Scientist: The starting design is a 93-residue minibinder against a DUF4279 domain-containing protein from Microbacteriaceae.

Target: MDDDEADDGHVIFSLLVNSEERLDALAGFPGRARAAAPVDDHLYEVYETSFDDADWASRAERLDSCIHEAVDALVGTGVSLDALGADDVLVRAFFTFPRGAETLSAEAVQRLASCHATIWIDFHG

Starting design: SKKYRGVKVKEIDGELHIRQYEPDEEEEEENVIPVLEGPNGIIVVGPNIEEEDYEKFMEKLESLTPKQQKEFIKLAEETKLSPFDILEKVKKQ

Here is the predicted structure of the unmutated complex.
């Protein structure tokens, strides 16, 4: 009954880079060194999207498209892949999925791996 | 009744199949970080911990530097230590 027909299938996806040193190639993205943080680090908000799609197949296609778009935006800066893989740089792909189950396609997983992304997964509670 | 915020992940034909952890499942993987080493080097990190501890865990994790978070992931991959024990270990270094 409260299966939220209006907003069923809500997805949040973001791609972030967090580095201890400034990455000049990423300077065009939103995000800053945090003023209140005790650690001097840099956050680059490469991509963020959210959408509603109750149809599982349509939602999966749209998510794949968003993942490719995010990785394209990151790689399109010309940032060094070696720099993204450094031990003081974290590339994070964060997903919040609708209740139940979801699938990330093999191609999407490979695209995220190509930029050293670590996948973090949450479900809407 | 306990409610876990974690996920179960399986790799099938290169795809990641992801679902919420069922509270009534056999609890062999509770209080750990599920980490997968796929052929592409992807590490899936999501603490399989009780929901009431999730925000505390995430707050502590996000207080780490990027280097400390990468060490956290490495220890989660290499050990069976609890998520909070890994956080404590990383912060001492």
């Amino acid at each position: 009954m409260d299966d939220d027909e209006a907003d069923d299938g809500h997805v949040i996806f973001s791609l972030l880079v967090n580095s201890e040193e400034r990455l000049d190639a990423l300077a065009g993205f939103p995000g800053r060194a945090r003023a209140a943080a005790p650690v001097d680090d840099h956050l680059y908000e490469v991509y963020e999207t959210s959408f509603d799609d109750a149809d599982w197949a349509s939602r999966a296609e749209r998510l794949d498209s968003c993942i490719h778009e995010a990785v394209d935006a990151l790689v399109g800066t010309g940032v060094s892949l070696d720099a993204l893989g450094a031990d003081d740089v974290l590339v994070r792909a964060f997903f919040t999925f609708p209740r139940g189950a979801e699938t990330l396609s093999a191609e999407a997983v490979q695209r995220l791996a190509s930029c050293h992304a670590t996948i973090w997964i949450d479900f809407h509670g | 009744s306990k409610k876990y915020r974690g996920v179960k992940v399986k790799e099938i034909d290169g795809e990641l199949h992801i679902r919420q952890y069922e509270p009534d499942e056999e609890e062999e993987e509770e209080n750990v970080i599920p980490v997968l080493e796929g052929p592409n080097g992807i590490i899936v990190v999501g603490p399989n911990i009780e929901e009431e501890d999730y925000e505390k865990f995430m707050e502590k994790l996000e207080s780490l530097t990027p280097k400390q978070q990468k060490e956290f992931i490495k220890l989660a991959e290499e050990t069976k230590l609890s998520p909070f024990d890994i956080l404590e270990k990383v912060k001492k270094q």

How does it sit?

Colleague: Every structure and binding verdict here is computed, not measured. Two binder strands pair with the target's backbone, one along Gly100 to Leu104, the other at Ile119. The binder's helices cover target Trp120, Arg92, Leu90 and Glu20.

Scientist: How's binding affected by giving the binder phenylalanine in place of Gly14 and arginine in place of Pro66?

Colleague: Very negatively, by prediction, so we keep the start. Phe14 rests on target Ala106. Pro66 nestles against target Asn18 to Glu20, whereas arginine hydrogen-bonds to the target backbone around Gly85. The binder shifts and loses its bonds to target Glu20, though either edit could be responsible.

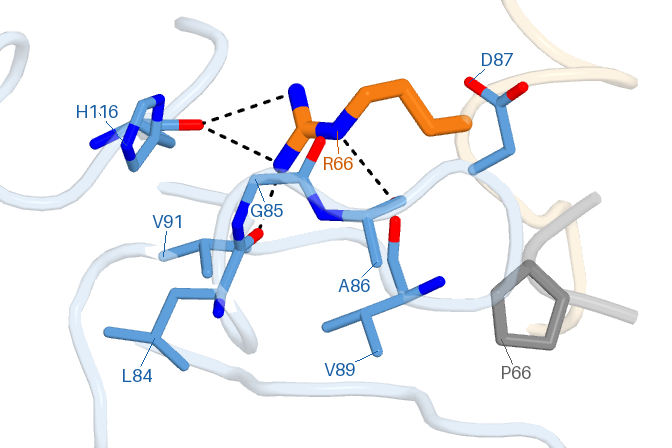
Arginine in place of Pro66 near target Gly85 and Asp87, with the old side chain gray, the new orange and the target blue. Throughout, dashed lines are the polar contacts of just the one model drawn; the text counts only contacts that most of the models share.

Scientist: Before I order glutamine in place of Asn48, does it hurt binding?

Colleague: No, it's predicted to be essentially neutral. Neither loop amide keeps contact with the target, and Asn48 stays.

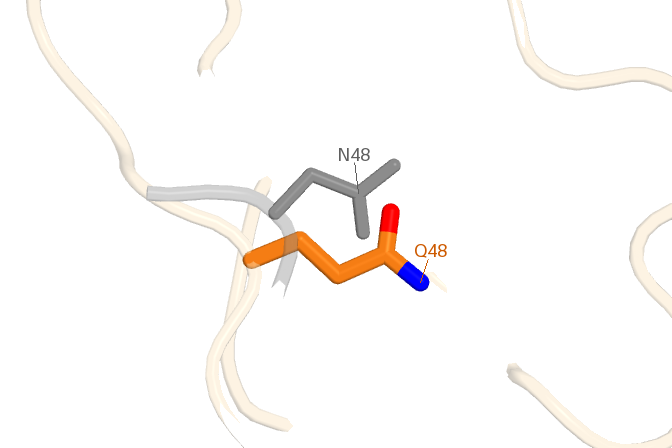
Glutamine in place of Asn48, with no target residue close enough to draw.

Scientist: With leucine in place of Gly46, is the binder stronger or weaker?

Colleague: Stronger, as modelled, and this becomes the working design. Glycine makes no lasting contact, while leucine reaches target Ile121, probably burying more hydrophobic surface.

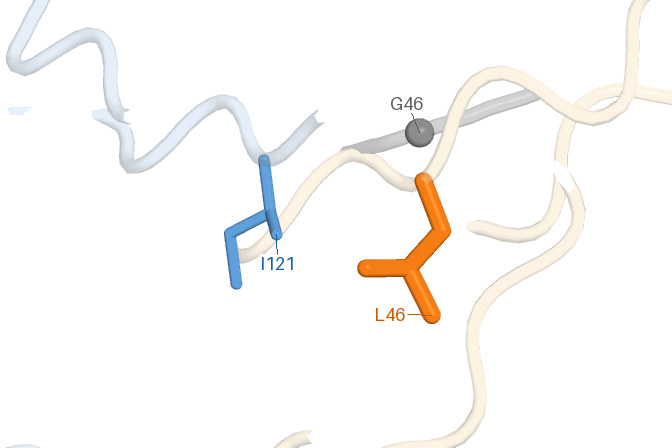
Leucine in place of Gly46, beside target Ile121.

Scientist: Does binding get worse or better with isoleucine in place of Val45?

Colleague: Worse, the prediction says, so valine stays. Both pair with target Ile119 and Ile121 and touch Trp120. Binder Asn40 loses target Gln110, but the local contacts don't explain the drop.

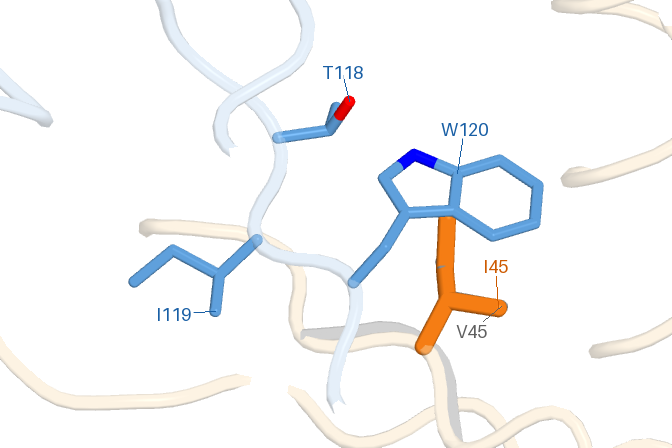
Isoleucine in place of Val45, near target Thr118, Ile119 and Trp120.

Scientist: Predict what aspartate in place of Glu62 and tryptophan in place of Gln69 do to engagement.

Colleague: Much weaker engagement is expected, so neither is kept. Aspartate retains the salt bridge to target Arg92, and tryptophan extends glutamine's contact with target Leu90 to Arg92 and Trp120. Binder Gln20, Pro39 and Asn40 lose contacts, so accommodating the pair may cost fit elsewhere.

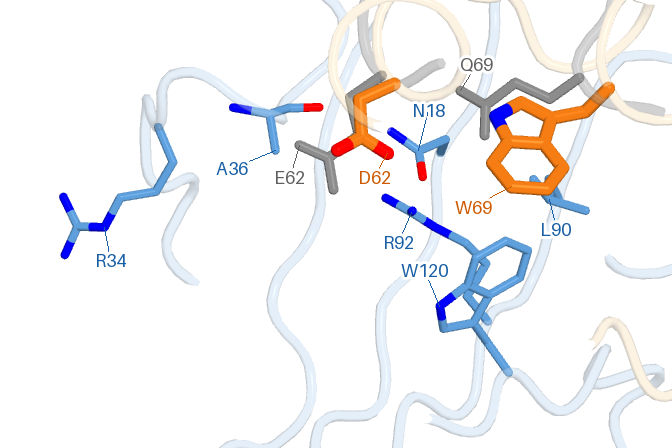
Tryptophan in place of Gln69 and aspartate in place of Glu62, near target Leu90, Arg92 and Trp120.

Scientist: How does proline in place of Asp13 affect binding?

Colleague: Negatively, in the model, and it's dropped. Aspartate grazes target Ala106, while proline has no stable contact. Its rigid ring may reshape the loop: new hydrogen bonds form nearby, but binder Glu15 leaves target Ser105 and Ala106, and binder Arg5 loses its salt bridge.

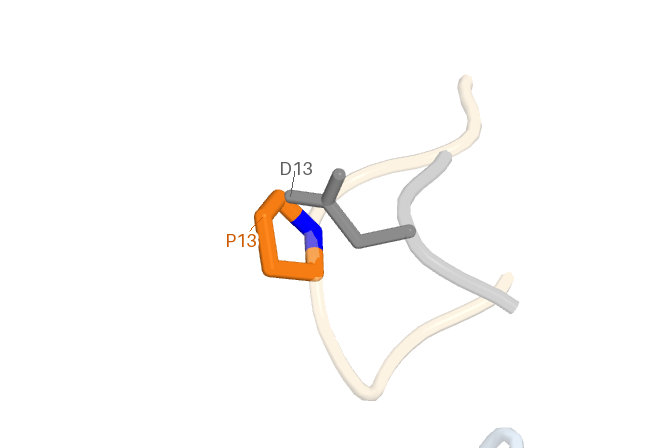
Proline in place of Asp13, with no target residue near enough to show.

Scientist: Would ordering glutamate in place of Val45 cost me binding?

Colleague: Yes, predicted binding suffers badly, so valine remains. Glutamate gives up valine's backbone pairing and its contact with target Trp120. Binder Val44 partly takes over, suggesting the strand slips to avoid burying a charge.

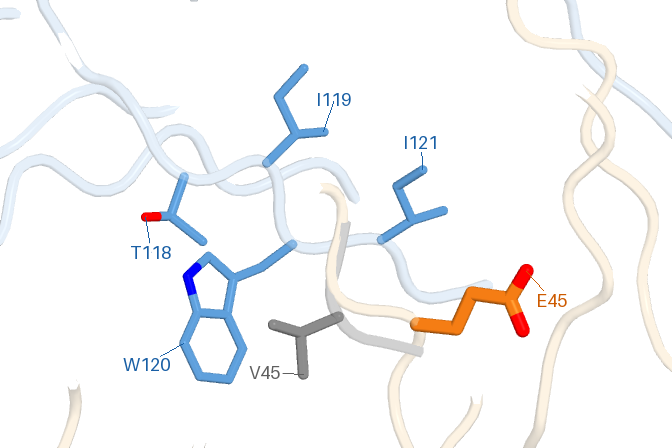
Glutamate in place of Val45, alongside target Thr118 to Ile121.

Scientist: Take threonine in place of Ile42 and arginine in place of Lys67. Stronger or weaker than the working design?

Colleague: Stronger, by prediction, and both carry forward. Position 42 trades a hydrophobic patch around target Val109 for contact with Thr118 and backbone pairing with Ile119. Arg67 keeps lysine's backbone bond to target Glu20 and adds a salt bridge there. This step can't separate their contributions.

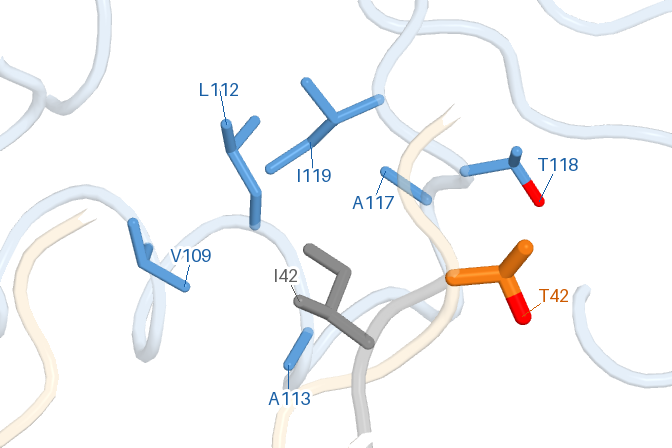
Threonine in place of Ile42, near target Val109, Thr118 and Ile119.

Scientist: Is binding worse or better with threonine in place of Gly38 and aspartate in place of Glu62?

Colleague: Worse, as computed, so both are discarded. Position 38 stays off the target, while aspartate bridges to target Arg32 as well as Arg92. The contacts leave the loss unexplained.

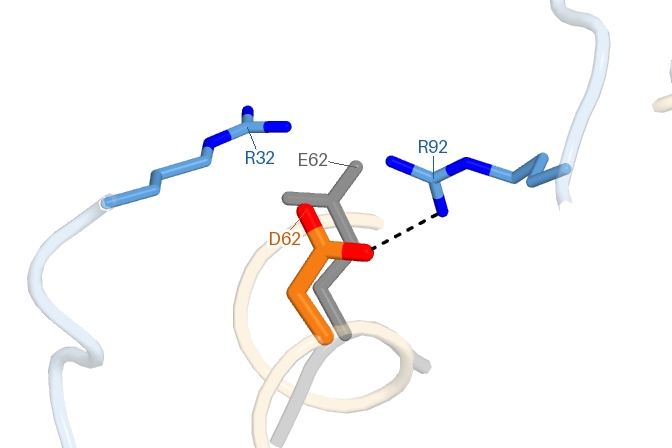
Aspartate in place of Glu62, with target Arg32 and Arg92.

Scientist: What's your forecast for lysine in place of Val32?

Colleague: Weaker predicted engagement, so the working design stands. Neither residue holds onto the target, and no cause is evident.

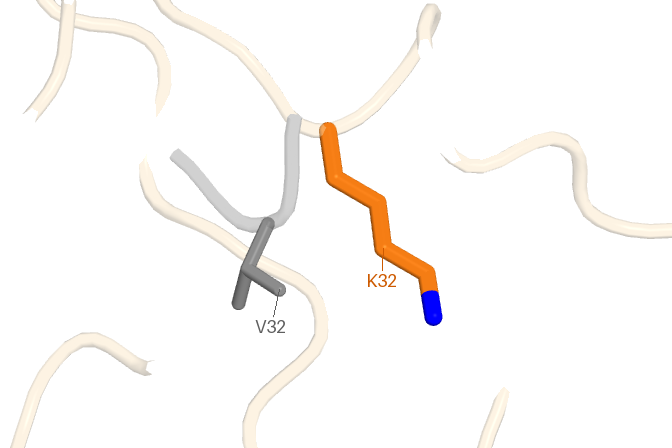
Lysine in place of Val32, with no target residue in drawing range.

Scientist: How's binding affected by threonine in place of Gln69?

Colleague: Negatively, the model says, so glutamine stays. Threonine keeps target Leu90 and adds Trp120, but binder Glu62 loses its salt bridge and binder Leu46 loses target Phe94. Branching near the backbone may suit this helix poorly.

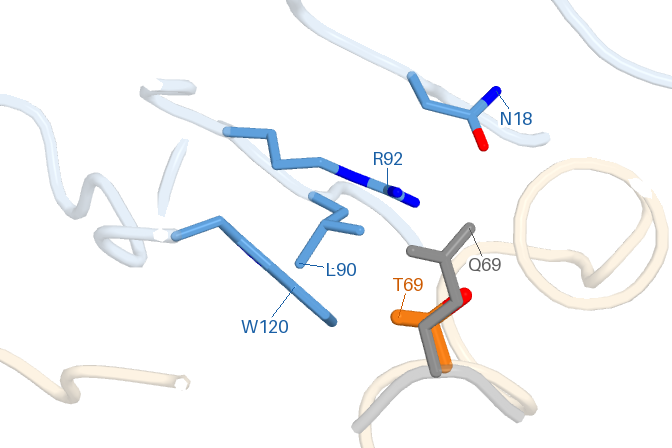
Threonine in place of Gln69, near target Leu90, Arg92 and Trp120.

Scientist: Before I order phenylalanine in place of Leu16 with glutamate in place of Lys70, do they hurt?

Colleague: Yes, modelled binding falls sharply, and neither is kept. Phenylalanine retains the backbone bond to target Leu104 but stops packing against it. Glutamate loses lysine's hydrogen bonds to the backbone of target Ala86 and Val89, plausibly because carbonyl oxygens need a donor.

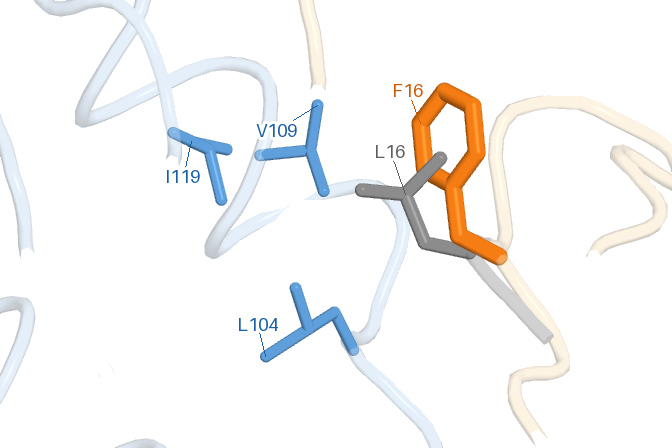
Phenylalanine in place of Leu16, near target Leu104 and Val109.

Scientist: Is the variant with leucine in place of Thr42 and isoleucine in place of Val45 stronger or weaker?

Colleague: Weaker, by prediction, so we leave it. Leucine loses threonine's contact with target Thr118 and its pairing with Ile119. Position 45 now only brushes target Ile121 with either residue, but isoleucine was unfavorable earlier, so both edits may contribute.

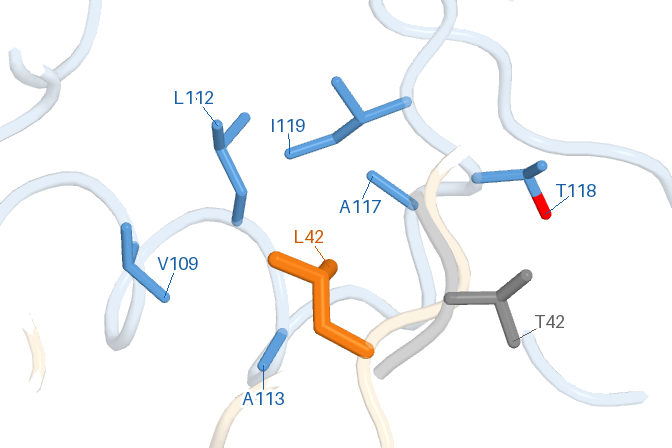
Leucine in place of Thr42, near target Ala117, Thr118 and Ile119.

Scientist: Worse or better with isoleucine in place of Leu61, lysine in place of Arg67 and glutamate in place of Lys70?

Colleague: Far worse, as modelled, and none survives. These positions let go of target Trp120, Glu20 and Leu90 respectively, and the binder shifts. The helices seem to lose several anchors at once.

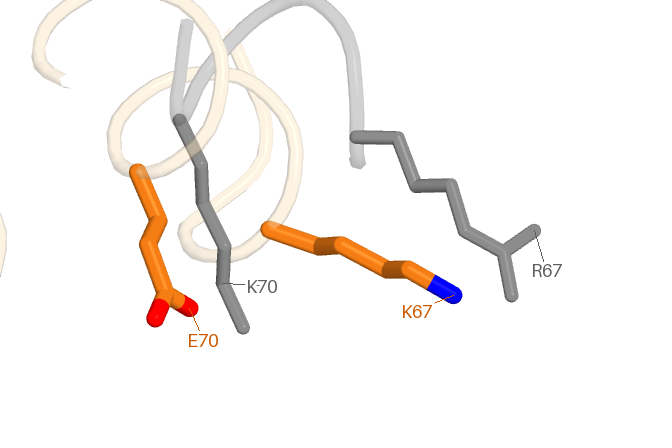
Glutamate in place of Lys70 and lysine in place of Arg67, with no target residue close enough to draw.

Scientist: Predict the effect of lysine in place of Val32, lysine in place of Pro34 and phenylalanine in place of Leu61.

Colleague: Stronger engagement is expected, and all three join the working design. Positions 32 and 34 stay off the target. Phenylalanine keeps leucine's contact with target Trp120 and adds Arg92, both good partners for an aromatic ring. That may explain the gain, especially as Lys32 alone was unfavorable, but no step isolates it.

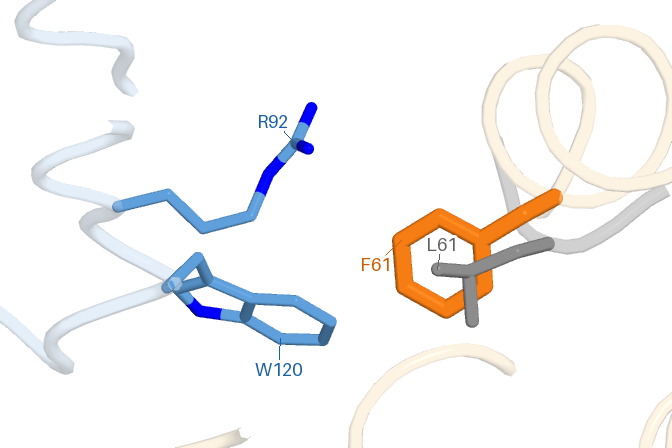
Phenylalanine in place of Leu61, with target Arg92 and Trp120.

Scientist: How does leucine in place of Lys3 affect binding?

Colleague: Negatively, by prediction, so lysine stays. It forms a salt bridge with target Asp122 and touches Gly125, and uncharged leucine does neither.

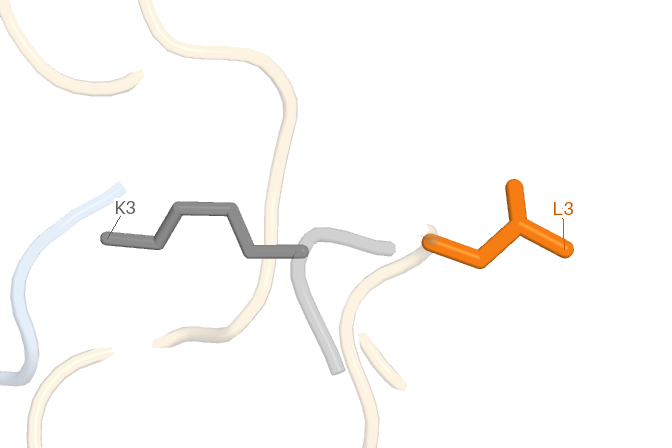
Leucine in place of Lys3, with no target residue near enough to show.

Scientist: Before valine in place of Ile18 goes on the order sheet, does it hurt?

Colleague: Yes, computed binding suffers, so isoleucine remains. Valine keeps the backbone pairing and target Phe97 and Ile121, but loses Leu104 and Phe123. One carbon smaller, it probably underfills the pocket.

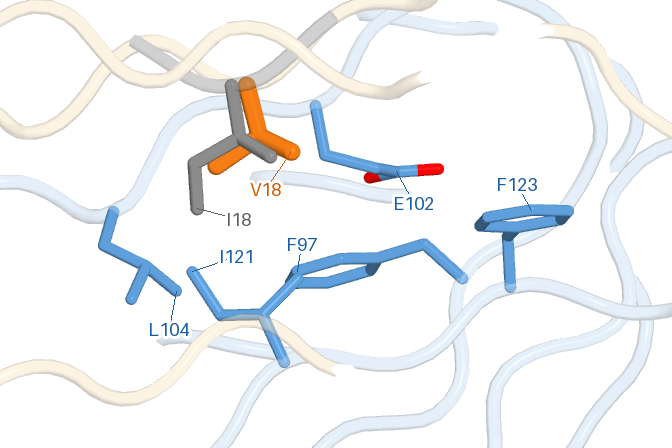
Valine in place of Ile18, among target Phe97, Leu104, Ile121 and Phe123.

Scientist: Which design comes out best overall?

Colleague: The one carrying Lys32, Lys34, Thr42, Leu46, Phe61 and Arg67. It's predicted to bind far better than the start, with a confidently modelled interface.

Final design: SKKYRGVKVKEIDGELHIRQYEPDEEEEEENKIKVLEGPNGTIVVLPNIEEEDYEKFMEKFESLTPRQQKEFIKLAEETKLSPFDILEKVKKQ

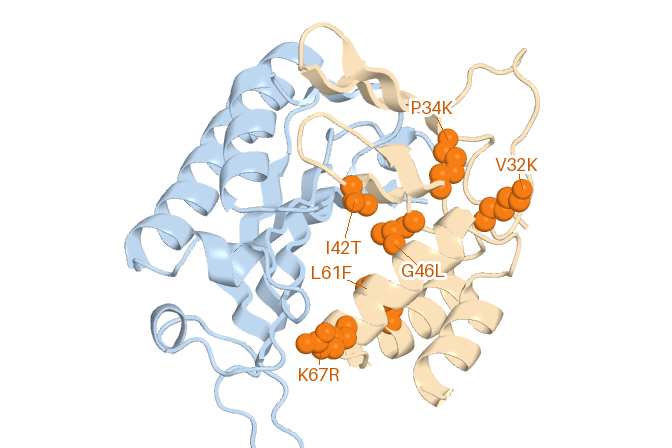
The final complex, with the target pale blue, the binder pale orange and the changed side chains as orange spheres.

Scientist: So what does this target want from a binder?

Colleague: The predictions favor backbone pairing along two target strands, supported by hydrophobic side chains. Binder Leu16 and Ile18 lie against target Leu104, while binder Thr42, Val44 and Leu46 follow target Ile119 to Ile121. On the helices, they favor aromatic Phe61 against target Trp120 and Arg92, compact Pro66, and Gln69's amide by target Asn18. Binder Lys3, Glu62 and Arg67 meet opposite charges on target Asp122, Arg92 and Glu20, and binder Lys70 bonds to the target's backbone. Thr42, Phe61 and Arg67 gain their support only in combinations.

The predictions argue against shrinking binder Ile18, leucine at 3, proline at 13, threonine at 69, and glutamate or isoleucine at 45. Both variants that reverse Lys70's charge also fare very poorly. Extra contacts at an edited position are not enough, since several variants gain them and are still predicted to bind worse.